Editing a minibinder against a CopG domain protein

The target is a ribbon-helix-helix CopG domain-containing protein from Gammaproteobacteria.

Target sequence: MATLPSSRGYSRDLERLQAAAARVQVTRNEAVRQVLAMYAAKPYPLSKRRLGGERDVRLAYLPLQRSVLEAVEQGAVNAGISTAEAVRQIIRDYVQGHLIRNQVRGSRHG

Starting binder sequence: MLKITIKLTGNLNKNQADADIYVDDDKTAVAHIELYREGDEVEMDVDLYVNGRRAAGGTFTVSSDEDAVELVRRQAELAKRLVEAAQ

All structures here, and all verdicts on whether an edit strengthens, weakens or maintains binding, are computed rather than measured.

1. What happens with T28→R and R54→K, at binder positions that only graze the target, the first at V77 and the second at P5 and E73? The pair is predicted to be harmless but brings no gain, so the starting design remains the current lead. Both new side chains make the same faint contacts, which probably leaves little to win or lose.

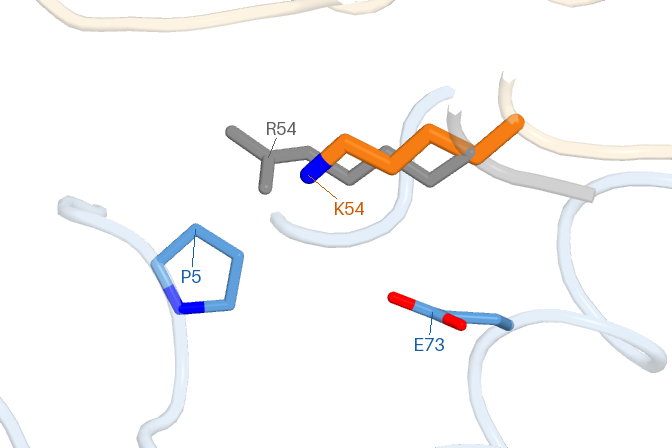
R54→K near target P5 and E73, with the old side chain gray, the new one orange and target residues blue. Dashes in these pictures mark polar contacts in a single prediction; the text goes by what most predictions agree on, which may be fewer bonds.

2. Binder Q16 hydrogen bonds to the backbone of target G53 and R55 and rests against R55, while binder E38 forms a salt bridge with target R8. How do Q16→Y and E38→K fare together? The calculation strongly disfavors them, and the binder can no longer be placed reliably on the target. Tyrosine may be unable to replace the amide's backbone bonds, and lysine may repel R8, but this design cannot separate those effects.

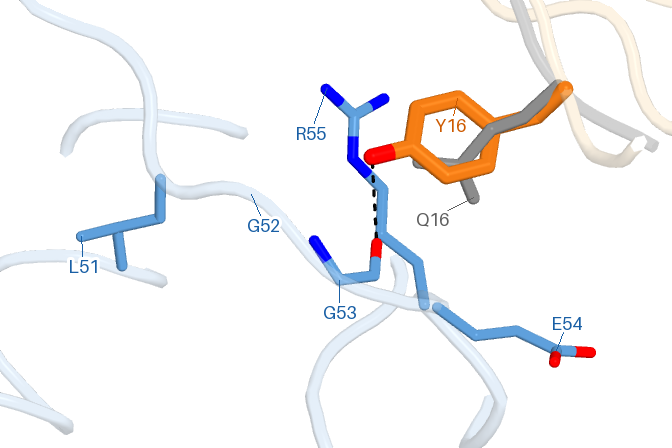
Q16→Y beside the target stretch from L51 to R55.

3. What does H32→V do to a third-strand position that lies against target I81 and S82? It is predicted to be neutral and is not kept. Valine touches the same residues, so it appears to be an adequate substitute for histidine. Elsewhere, binder D47 gains a hydrogen bond to the backbone of target T83, and binder E34 settles against target S82 but approaches the like-charged E85.

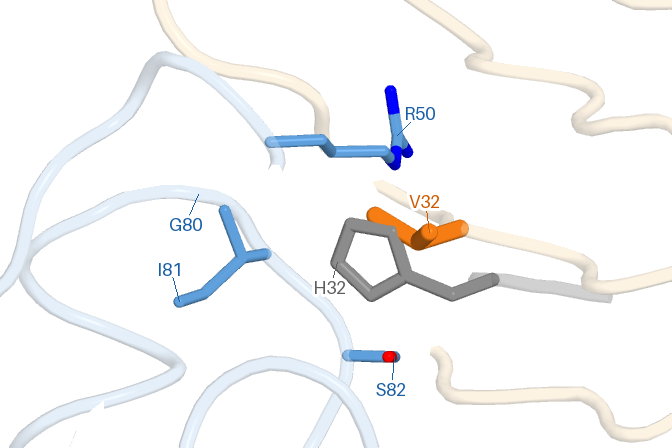
H32→V with target R50, G80, I81 and S82.

4. Suppose that same histidine, resting on target I81 and S82, takes the edit H32→F, alongside I21→V at a position with no lasting target contact. What follows? This design is favored by the calculation and becomes the current lead. F32 extends the contact to target G80, while binder D45 gains a salt bridge with target R58 and binder Y49 loses its packing against target V77. A larger nonpolar ring plausibly covers the target loop better, though this design alone cannot assign the credit to either edit.

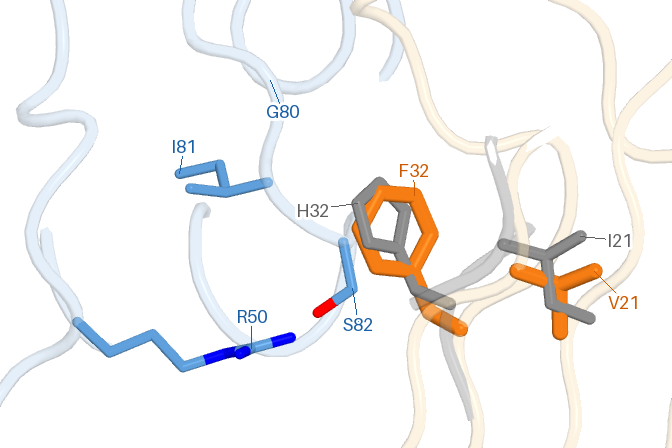
H32→F and I21→V, shown with target R50, G80, I81 and S82.

5. In the current lead, binder R54 on the fifth strand leans on target P5. What comes of R54→Y? The edit is predicted to be harmful. Tyrosine only brushes target P5 and E73, although binder Y49 regains contact with target V77. A rigid ring may reach the proline less easily than a long, flexible side chain does.

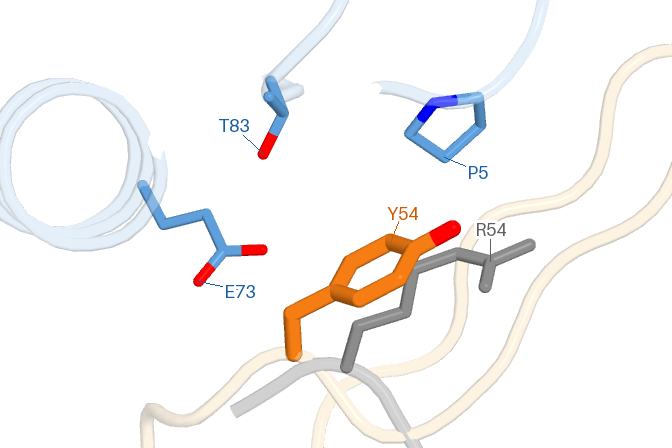
R54→Y near target P5, E73 and T83.

6. Binder Y36, on the third strand, lies against target R8 and R55 and hydrogen bonds to R55. How does Y36→Q compare? It is disfavored by the calculation. Glutamine still touches R8 and finds a hydrogen bond to target E54, but lets go of R55. The new bond apparently does not make up for a flat ring against the arginines.

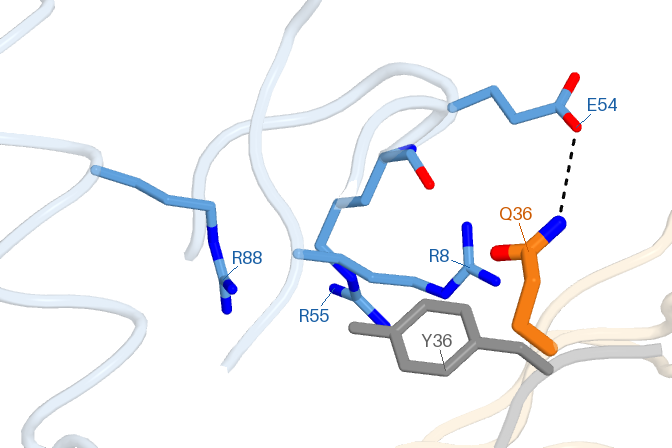
Y36→Q among target R8, E54, R55 and R88.

7. What is the effect of D45→E, which lengthens the fourth-strand acid paired with target R58? It is predicted to be very harmful. The salt bridge disappears, and the glutamate merely skims target S6, S7 and R8. Since the charge is unchanged, the likely cause is geometry: an extra methylene carries the carboxylate away from its partner.

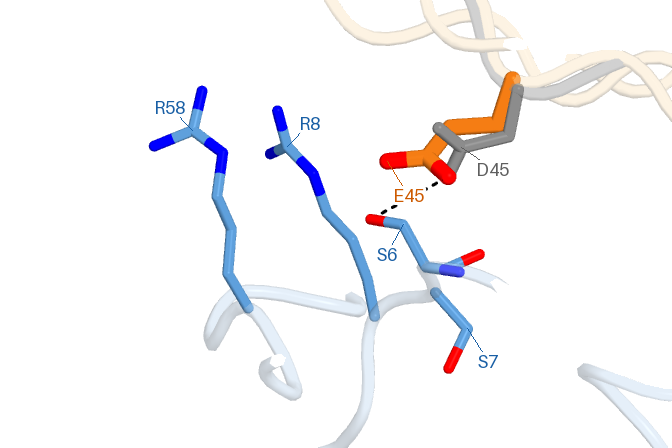
D45→E with target S6, S7, R8 and R58.

8. What if Y36→E puts an acid where the tyrosine meets target R8 and R55? The calculation disfavors this heavily, and no trustworthy bound arrangement emerges. There are thus no new contacts to interpret, but the outcome suggests that opposite charge cannot stand in for the ring's broad surface.

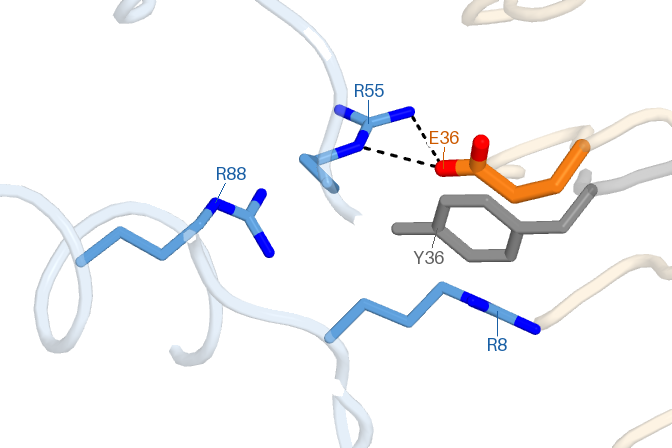
Y36→E beside target R8, R55 and R88.

9. Binder D20 forms a salt bridge with target R50, and binder E43 does so with target R8 and R58. Where do D20→A and E43→G leave the design? It is strongly disfavored. Neither new residue holds a target contact, although binder T9 and N15 gain hydrogen bonds to target R50 and E54, respectively. Lost charge pairing is a likely cause, and glycine may also loosen the strand, but each edit's share is unknown.

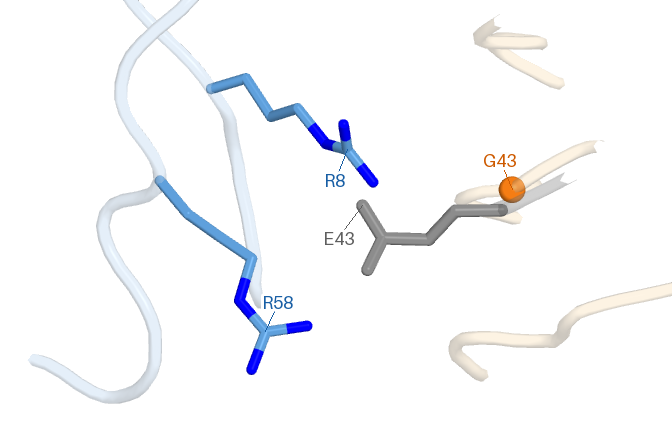
E43→G with target R8 and R58.

10. Binder F32 covers target G80, I81 and S82. What happens when F32→H restores the histidine while V21 stays? The reversal is predicted to be harmful. Histidine retains I81 and S82 but misses G80, and binder Y49 returns to target V77. Because only position 32 changes, this supports phenylalanine as a source of the gain in design 4, probably through its wider coverage of the loop.

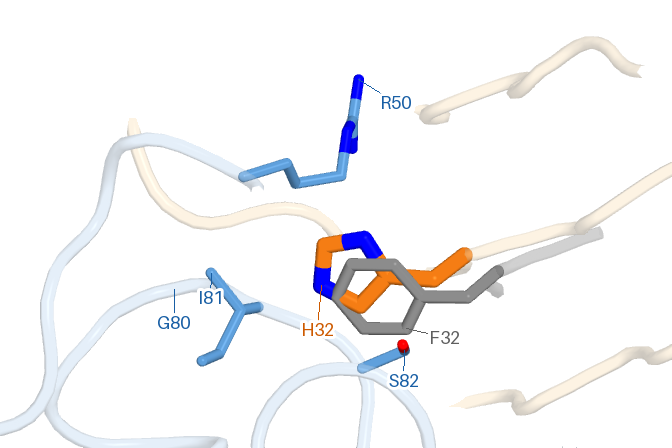
F32→H near target R50, G80, I81 and S82.

11. How does Y49→R play out, given that this fourth-strand tyrosine hydrogen bonds to target T83? The edit is predicted to be helpful and joins the current lead. Arginine lies along target V77 and hydrogen bonds to the backbone of target I81, while binder D47 picks up the backbone of T83. Arginine seems to suit the site because its hydrocarbon stem can meet valine while its tip reaches a backbone carbonyl.

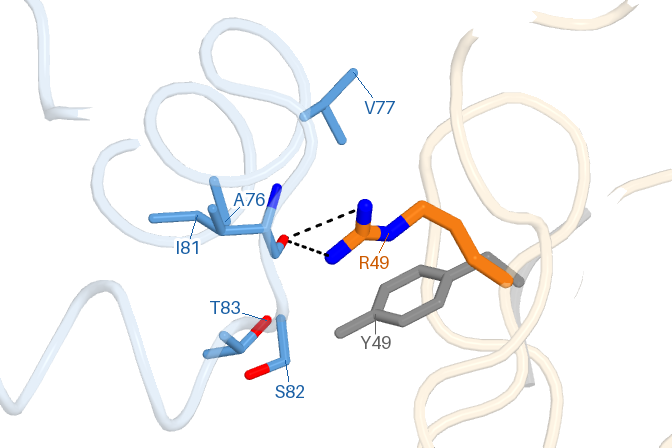
Y49→R with target A76, V77, I81, S82 and T83.

12. What does Y36→W make of the tyrosine's seat against target R8 and R55 and its hydrogen bond to R55? The calculation finds the edit harmless, without advantage, and Y36 stays. Tryptophan spreads over target R8, E54, R55 and D56 but lacks the hydrogen bond. Binder Q16 stops packing against R55, and binder D18 and E38 lose their salt bridges to target R50 and R8, respectively. The wider aromatic contact may roughly offset these losses.

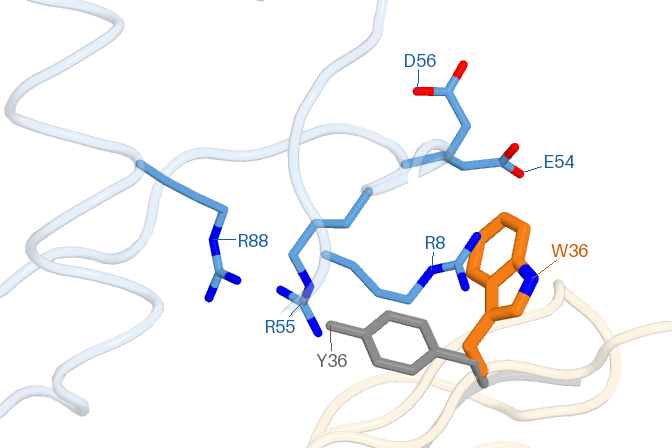
Y36→W among target R8, E54, R55, D56 and R88.

13. What is the effect of D47→E, which lengthens the fourth-strand acid bonded to the backbone of target T83? The calculation favors it, and this design becomes the current lead. Glutamate keeps the backbone bond and also reaches the threonine's side chain. The extra length that appears to misplace the acid at position 45 probably brings the hydroxyl within range here.

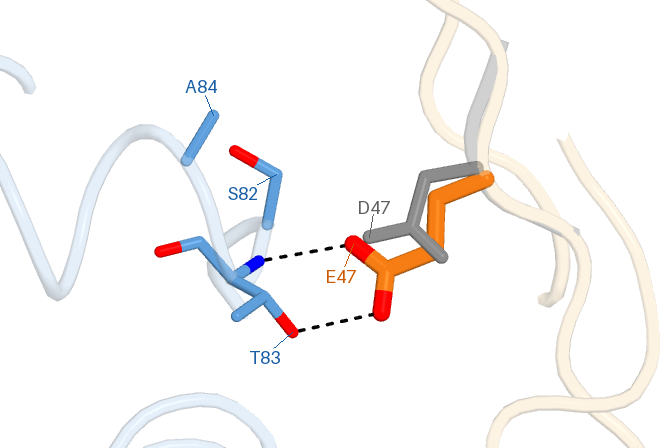
D47→E beside target S82, T83 and A84.

14. With R49 and E47 now in the binder, how does F32→V fare where the ring covers target G80, I81 and S82? It is predicted to be severely harmful. Valine touches only S82. Binder D45 gives up target R58, which pairs with binder E38, and binder R54 slips off target P5. Valine matches histidine in design 3, but here it replaces phenylalanine in a different setting and seems too small to span the loop.

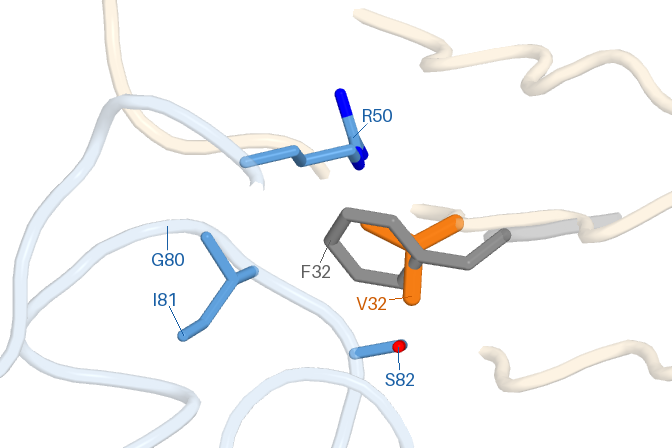
F32→V with target R50, G80, I81 and S82.

15. What follows when D20→L replaces the second-strand acid paired with target R50? The design is disfavored by the calculation. Leucine scarcely reaches R50, and the bridge from binder D45 to target R58 also goes. Binder T9 gains a hydrogen bond to R50 and binder Q16 meets target E54, but these apparently fall short of replacing the charge pairing.

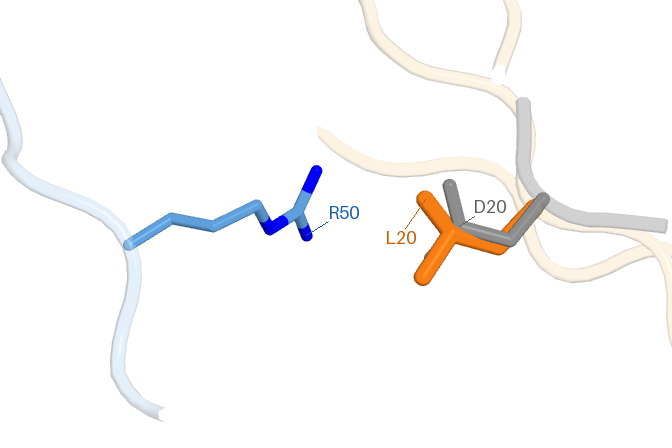
D20→L next to target R50.

16. Binder F32 sits over target G80, I81 and S82, and binder E38 pairs with target R8. What do F32→G and E38→N do together? They are predicted to be highly harmful. Neither new residue stays in touch with the target, and binder R49 loses its hold on target V77 and I81. Earlier designs make the missing ring the likelier cause, although the edits are not separated here.

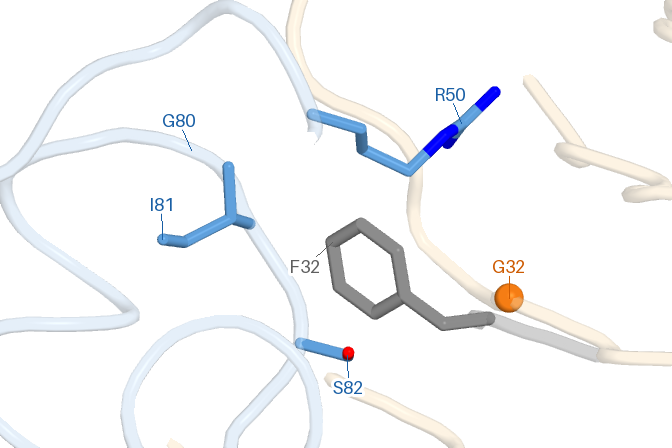
F32→G near target R50, G80, I81 and S82.

17. How does the binder respond to E38→L alone, at the third-strand acid that bridges to target R8? The edit is predicted to be harmless, though no improvement, and the current lead stands. Leucine makes only glancing contact with R8, and binder R54 leaves target P5. This salt bridge appears dispensable, perhaps because binder Y36 and E43 also engage R8.

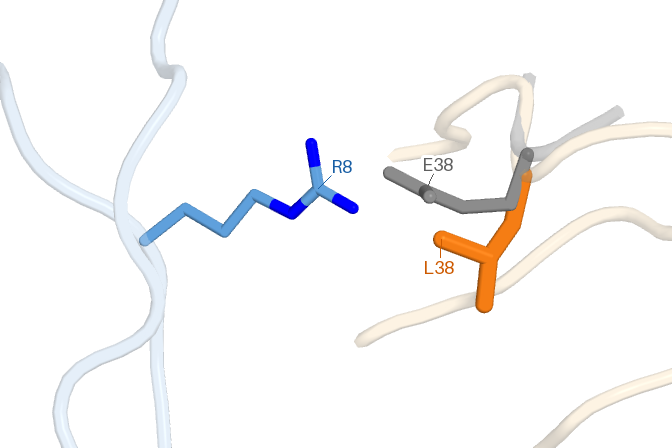
E38→L next to target R8.

The best overall is design 13, which carries I21→V, H32→F, D47→E and Y49→R. The calculation strongly favors it over the starting binder and models its interface with confidence.

Final binder sequence: MLKITIKLTGNLNKNQADADVYVDDDKTAVAFIELYREGDEVEMDVELRVNGRRAAGGTFTVSSDEDAVELVRRQAELAKRLVEAAQ

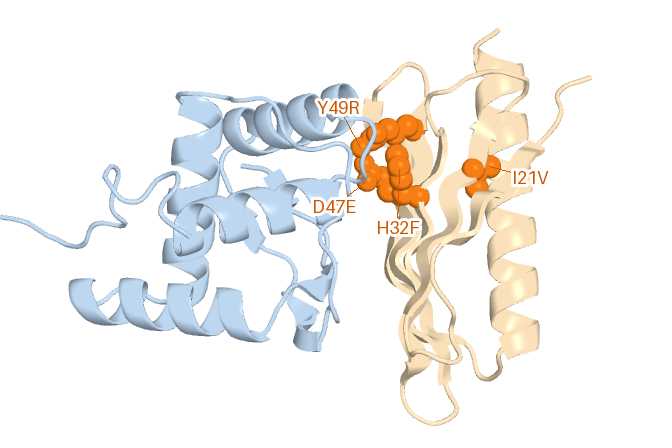
The whole final complex, with the target pale blue, the binder pale orange and side chains that differ from the start as orange spheres.

What, then, does this target want from a binder? The predictions favor strands that present well-placed acids to its arginines: binder D20 to target R50, D45 to R58, and E43 to R8 and R58, although E43 is only tested alongside another edit. Binder D18 and E34 also pair with target R55, and E34 with R88, but neither is edited. Binder Q16 supplies an amide to the backbone of target G53 and R55.

Alongside these polar contacts, the predictions favor phenylalanine at binder position 32, over the target loop from G80 to S82, and an aromatic side chain, tyrosine or tryptophan, at 36 against target R8 and R55. They prefer arginine at 49, reaching target V77 and the I81 backbone. The preferred length of an acid depends on its site, with aspartate at 45 and glutamate at 47, facing target T83.

The predictions argue against shrinking F32, trading the ring at 36 for glutamine or glutamate, lengthening D45, removing the charge at 20, placing tyrosine at 54, or combining Q16→Y with E38→K. Leucine at 38 is tolerated, as is arginine at 28 together with lysine at 54, but without any predicted gain in binding.